# Minibinder variants against a Polaribacter filamentus protein

The target is the Lcl C-terminal domain-containing protein from Polaribacter filamentus.

Target sequence: MKQLLLIPMLFFCYLGMGQSSIIGTPITIGNLLVAQKDFPTTLTWYKATDACTALGDGWRLPTAEELNTIYKNQTIIGGFNYPGSGSYWSSTVGKKDSPWQQNFENGVQTTNYYKFYAFFVRAVRDKD

Starting binder: SEEELAAEVEEKYEEALRLFDERVNLKKQIAALGVDADEDPEISALMDKIFEYGQKEHKSKDNEEKIEYYDIMISAVEEAIELTKELLAALQ

Predicted complex (target, then binder):
């Protein structure tokens, strides 16, 4: 009986600790707060949206414009997976309902990748 | 078992991802020739279908449903690949 209760408690605590550690001490860029770290793995656009919402407190995917600001300030922000390589999701949806992504190796934004692709995710929120 | 269904969902995801990568590569080759493959009406209709079932798969909490939705998506992307190959051949 006690072991069954401990197992769910430990599992729940582990998940909670993982999520809170990515917010950390957010970095301020203009009117934007940027989470201290990326999510630990790449996520499909669907899972990225859900994961940011699960952080609560207004955390979300950056828009394509905000993502470009993050890209240009990446040395100040830090904590990126494979800095200078890999792609990041935005919340901005283009033609054919395909979201914008940005390649952090070269800064190019495209809608070539459907919501099914897994890219890196950096959560943001509005400064209150 | 539920574990076997979850593993099959993951296998379907990986299969779909490989097929999407193949089509993206073909699309890039066509784009280098000045053409947007996704403006072809038949390809566009297949992409709309892939979007529809991708949304259904994401919202589902039932792994048997997820597998069914992936099978529909995989079939649609395989057809889109064939049409995209035909378009590339016609441009070369």
């Amino acid at each position: 009986m006690k072991q069954l209760l401990l197992i769910p408690m430990l599992f729940f605590c582990y998940l909670g600790m993982g999520q809170s550690s990515i917010i950390g001490t957010p970095i301020t860029i203009g009117n934007l707060l940027v989470a201290q770290k990326d999510f630990p793995t790449t996520l499909t656009w669907y899972k990225a949206t859900d994961a940011c919402t699960a952080l609560g407190d207004g955390w979300r995917l950056p828009t394509a414009e905000e993502l470009n600001t993050i890209y240009k300030n990446q040395t100040i922000i830090g904590g990126f997976n494979y800095p200078g390589s890999g792609s990041y999701w935005s919340s901005t949806v283009g033609k054919k309902d395909s979201p914008w992504q940005q390649n952090f190796e070269n800064g190019v934004q495209t809608t070539n990748y459907y919501k099914f692709y897994a890219f890196f995710v950096r959560a943001v929120r509005d400064k209150d | 078992s539920e574990e076997e269904l979850a593993a099959e969902v993951e296998e379907k995801y990986e299969e779909a991802l490989r097929l999407f990568d193949e089509r993206v590569n073909l699309k890039k080759q066509i784009a280098a020739l000045g053409v947007d493959a996704d403006e072809d009406p038949e390809i566009s209709a297949l992409m709309d279908k892939i979007f529809e079932y991708g949304q259904k798969e994401h919202k589902s909490k039932d792994n048997e449903e997820k597998i069914e939705y992936y099978d529909i998506m995989i079939s649609a992307v395989e057809e889109a690949i064939e049409l995209t190959k035909e378009l590339l051949a016609a441009l070369q």

Structures and binding changes alike come from computational prediction, not from lab measurement.

Trial 1. G54A adds a methyl group to binder helix 2. The starting design has no reliable placement on the target, so the glycine's contacts are unknown. Predicted effect on affinity: beneficial. A54 rests against target Y114, and probably both adds nonpolar contact and steadies the helix. This variant becomes the incumbent.

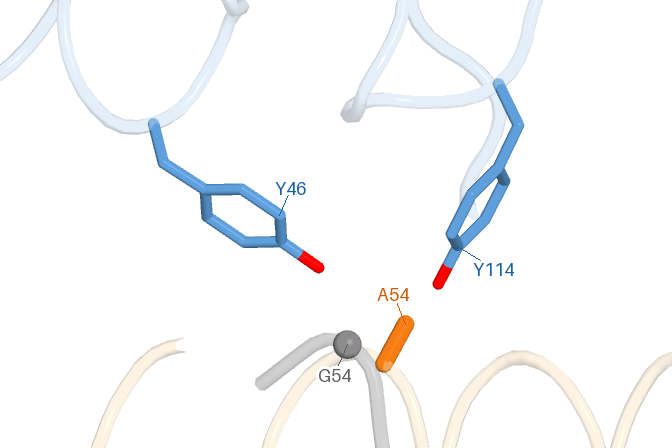
G54A with target Y46 and Y114, showing the old residue in gray, the new one in orange and target residues in blue. In every panel, a dashed line is a polar contact in that particular model; the discussion ignores those that don't recur across predictions.

Trial 2. K28L replaces a helix 1 lysine that grazes target N112 and Y113. The computed call: no difference. L28 keeps only a faint contact with N112, suggesting that the charge matters little here. The incumbent keeps K28.

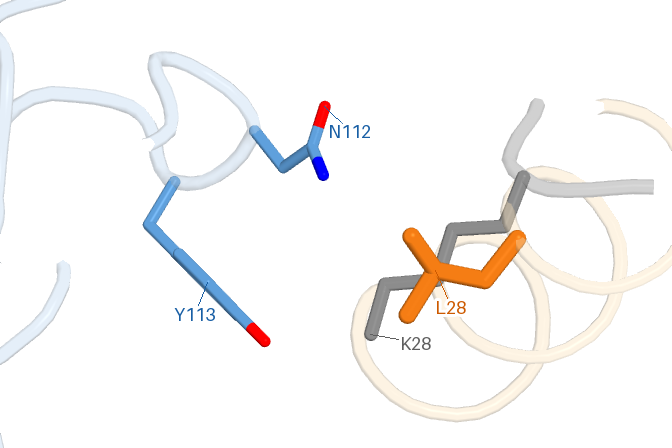
K28L with target N112 and Y113.

Trial 3. M47L changes a helix 2 methionine that makes no consistent contact with the target. As far as binding goes, the mutation is predicted to be beneficial. L47 has no consistent partner either, so its contacts do not explain the gain. M47L is carried forward.

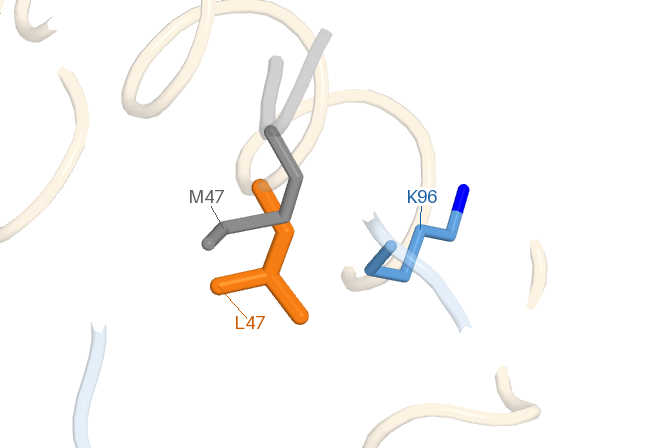
M47L with target K96.

Trial 4. D48Q neutralizes a helix 2 aspartate that lies against target K96 and forms a salt bridge with it. Expected effect on affinity: strongly detrimental. The binder can no longer be placed with confidence, possibly because the charge pair anchors it. D48 stays.

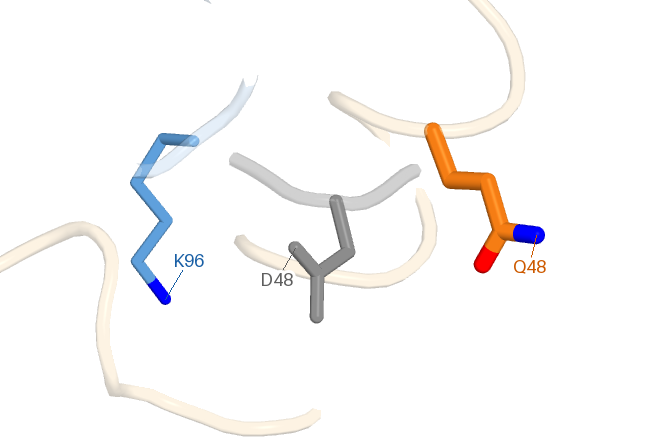
D48Q with target K96.

Trial 5. H58Y enlarges a helix 2 residue that sits against target Y46. The computed call: far worse. The binder adopts a different pose, with Y58 against target Y113, Y117 and F119. The larger ring may not fit the original arrangement, and the mutation is dropped.

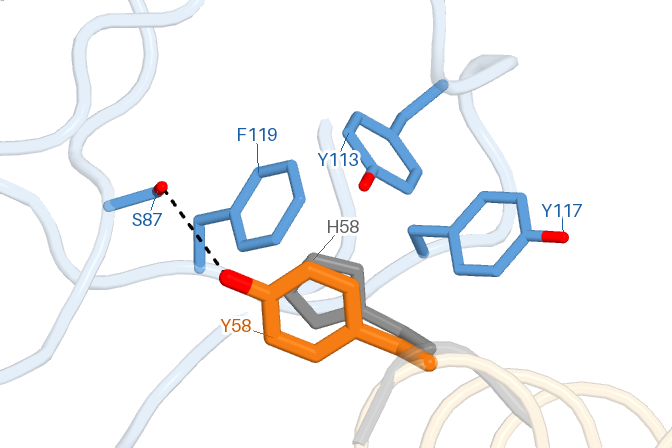
H58Y with target Y113, Y117 and F119, with the old binder laid onto the new pose.

Trial 6. D21W puts an indole in helix 1, where the aspartate contacts target Y117 and hydrogen-bonds to it through both backbone and side chain. For binding, D21W is predicted to be very detrimental. No dependable binding mode emerges, probably because tryptophan cannot stand in for a compact hydrogen-bond acceptor. D21 stays.

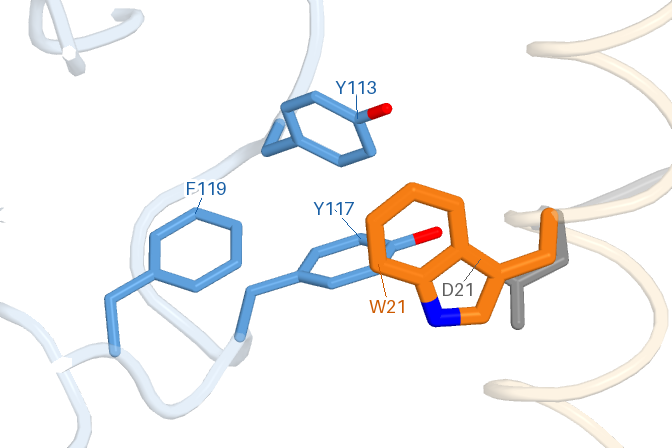
D21W laid onto the earlier design's pose, with target Y113, Y117 and F119.

Trial 7. F51M removes a helix 2 ring that packs against target K96 and Y114. Modelled effect on affinity: strongly detrimental. M51 touches target D97 and Y114, while binder K28 loses a hydrogen bond to target Y113 and binder A54 loses contact with target F116. The rigid ring may help seat both helices. The incumbent stands.

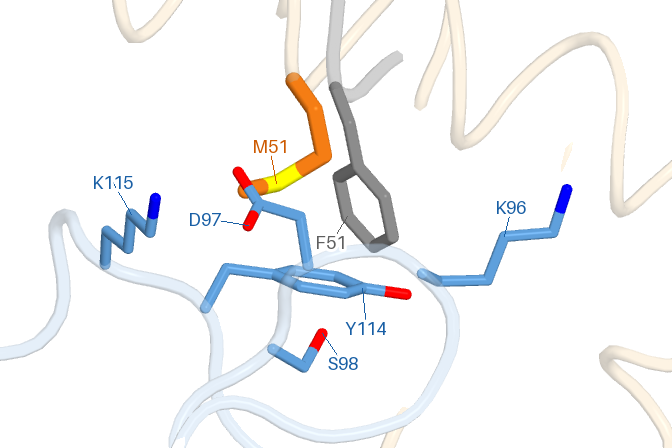
F51M with target K96, D97 and Y114.

Trial 8. E39Q and F51Y come together. Binder E39, in a loop, forms a salt bridge with target K95, and binder F51 lies against target K96 and Y114. The computed call on the pair: far worse. Q39 only brushes K96, while Y51 keeps both partners. The lost salt bridge is a plausible cause, but its effect cannot be separated from that of the added hydroxyl. Neither mutation is kept.

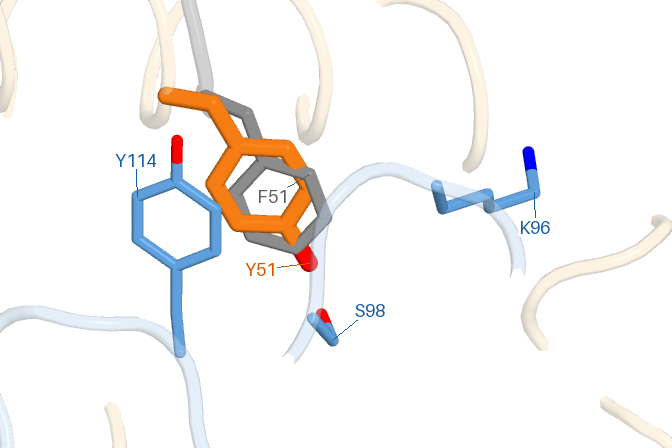
F51Y with target K96, S98 and Y114.

Trial 9. D48Y swaps the salt-bridge partner of target K96 for an aromatic residue. As far as binding goes, it is expected to be very detrimental. Y48 hardly touches K96, and binder A54 comes away from target Y114 and F116. Together with D48Q, this suggests that the position needs its negative charge. D48 stays.

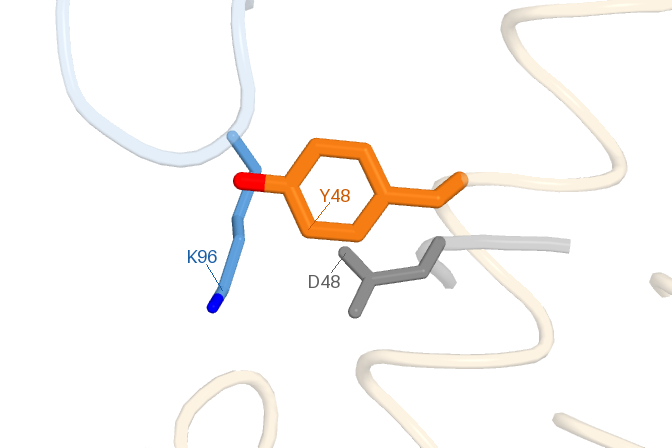
D48Y with target K96.

Trial 10. A16F and H58Y change a helix 1 alanine with no lasting target contact and the histidine beside target Y46. Predicted effect on affinity: strongly detrimental. F16 reaches target F116, and Y58 contacts target Y46 and K47 and hydrogen-bonds to target D50. However, binder V24, K27 and K28 lose interactions with target N112 and Y113, which may outweigh the new contacts. H58Y fares badly alone and could account for the result, leaving the effect of A16F unknown. Both are dropped.

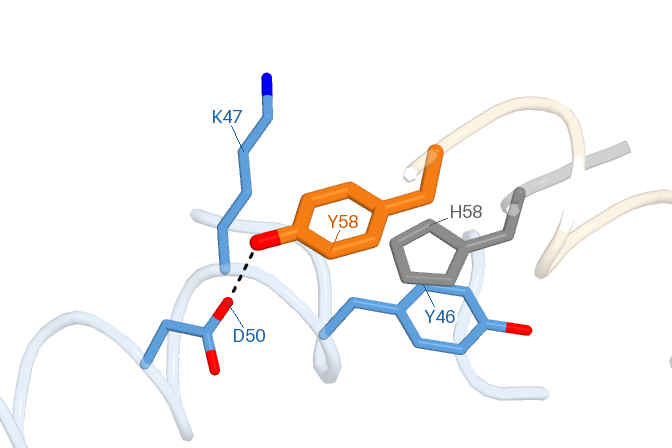
H58Y with target Y46, K47 and D50.

Trial 11. D21M puts a flexible, nonpolar chain in place of the aspartate that hydrogen-bonds to target Y117. The computed call: far worse. As with tryptophan, the binder has no reliable placement, which points to lost polar bonding more than to bulk alone. The incumbent is unchanged.

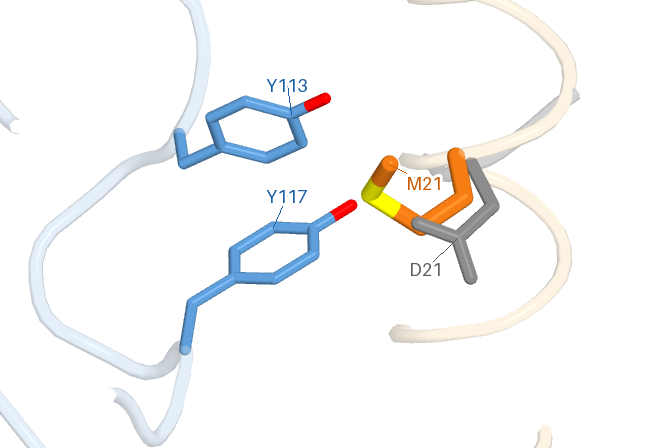
D21M laid onto the earlier design's pose, with target Y113 and Y117.

Trial 12. A16L extends the helix 1 alanine, which has no regular partner on the target. For binding, A16L is predicted to be beneficial. L16 packs against target F116, probably because it is long enough to cover nonpolar surface that alanine cannot reach. The mutation joins the incumbent.

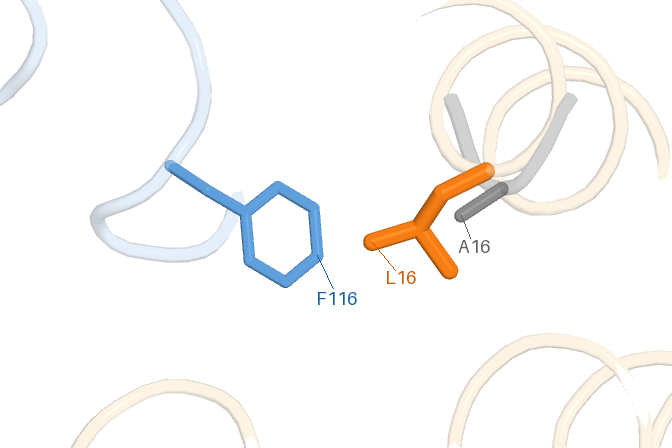
A16L with target F116.

Trial 13. Y13L replaces a helix 1 tyrosine that lies on target F116 and hydrogen-bonds to its backbone. Expected effect on affinity: detrimental. L13 makes no lasting target contact, although binder F20 gains one with target Y114. That apparently does not make up for the missing ring and hydroxyl. Y13 stays.

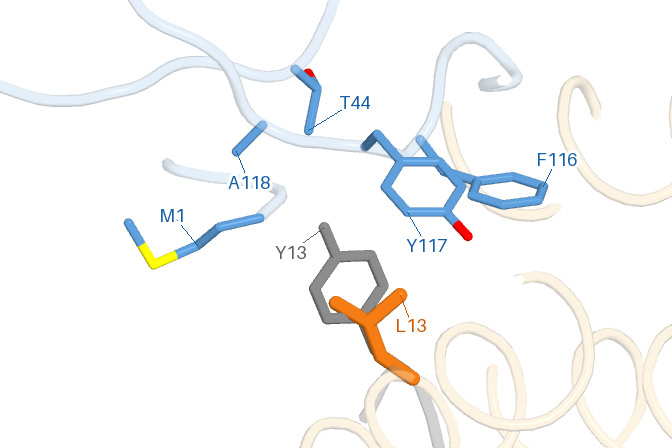
Y13L with target T44, F116, Y117 and A118.

Trial 14. Q55M changes a helix 2 glutamine in light contact with target Y46, D97, Y114 and K115. The computed call: far worse. M55 settles against Y46, while binder D21 loses its packing with target Y117. A nonpolar chain may be a poor match for the hydroxyls and charges around this position. Q55M is dropped.

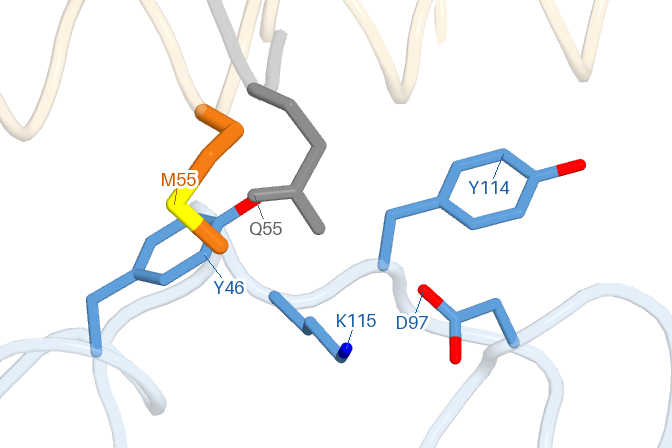
Q55M with target Y46, D97, Y114 and K115.

Trial 15. Q55D and H58D place two aspartates in helix 2, replacing that loosely engaged glutamine and the histidine against target Y46. As far as binding goes, the pair is predicted to be highly beneficial. D55 hydrogen-bonds to target Y46 and Y114 and adds a backbone hydrogen bond to Y46, while D58 retains the Y46 contact. Binder A54 and S44 gain backbone hydrogen bonds to target Y46 and K96 respectively, and binder L47 now meets K96. Shorter polar side chains may let the helix sit closer, though neither mutation can be credited alone. Both are carried forward.

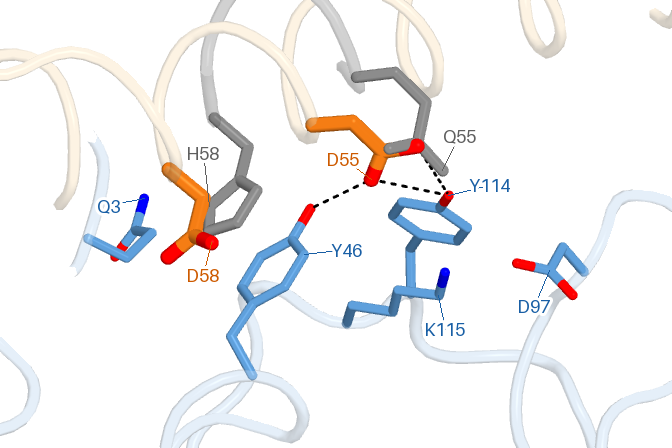
Q55D and H58D with target Y46, D97, Y114 and K115.

Trial 16. F51M is made on the new incumbent, where the ring still lies against target K96 and Y114. Modelled effect on affinity: detrimental. M51 keeps both partners, but the contacts just gained by binder S44, L47 and A54 disappear. Again the ring seems to support interactions beyond its own. F51 stays.

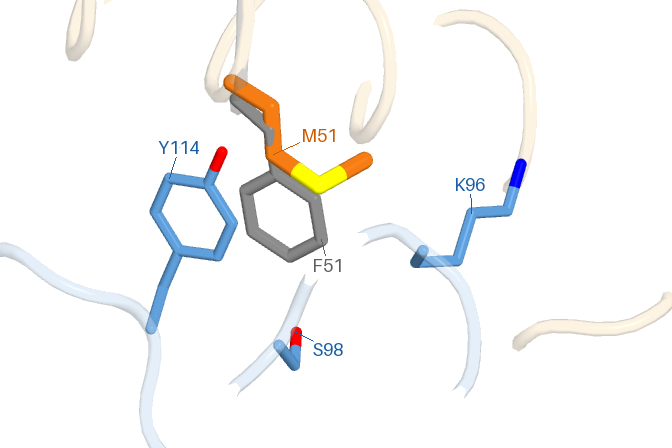
F51M with target K96, S98 and Y114.

The best design overall comes from trial 15 and carries A16L, M47L, G54A, Q55D and H58D. It ranks far above the start and has a confidently predicted interface.

Final binder: SEEELAAEVEEKYEELLRLFDERVNLKKQIAALGVDADEDPEISALLDKIFEYADKEDKSKDNEEKIEYYDIMISAVEEAIELTKELLAALQ

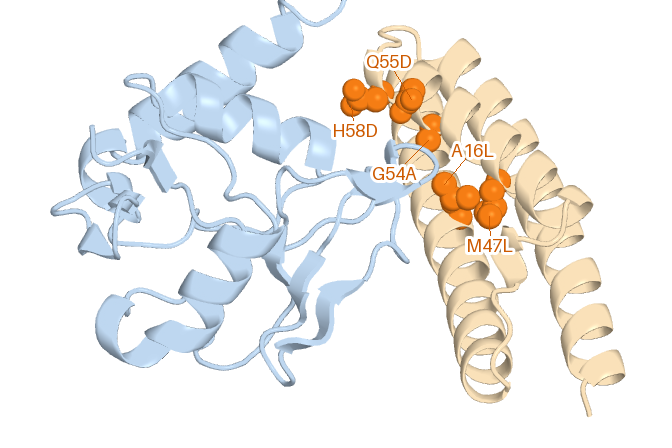
The final complex, with the target in pale blue, the binder in pale orange and side chains that differ from the start as orange spheres.

The predictions favor a binder that covers the target's aromatic loop residues and pairs acids with its lysines. On binder helix 1, Y13, L16, L17 and F20 supply aromatic and aliphatic packing around target F116 and Y117, with Y13 also bonding to the F116 backbone. Position 21 favors a small hydrogen-bonding acid facing target Y117. Further along, binder V24 meets target Y113, and binder K27 hydrogen-bonds to target N112.

In the binder's loop and helix 2, the favored arrangement has E39 and D48 opposite target K95 and K96, with binder S44 and L47 also engaging K96. Phenylalanine at 51 and alanine at 54 suit target Y114, and aspartates at 55 and 58, assessed only together, suit the area around target Y46. The predictions argue against neutralizing binder D48, placing hydrophobic residues at 21 or methionine at 55, removing the rings at 13 or 51, and putting tyrosine at 58.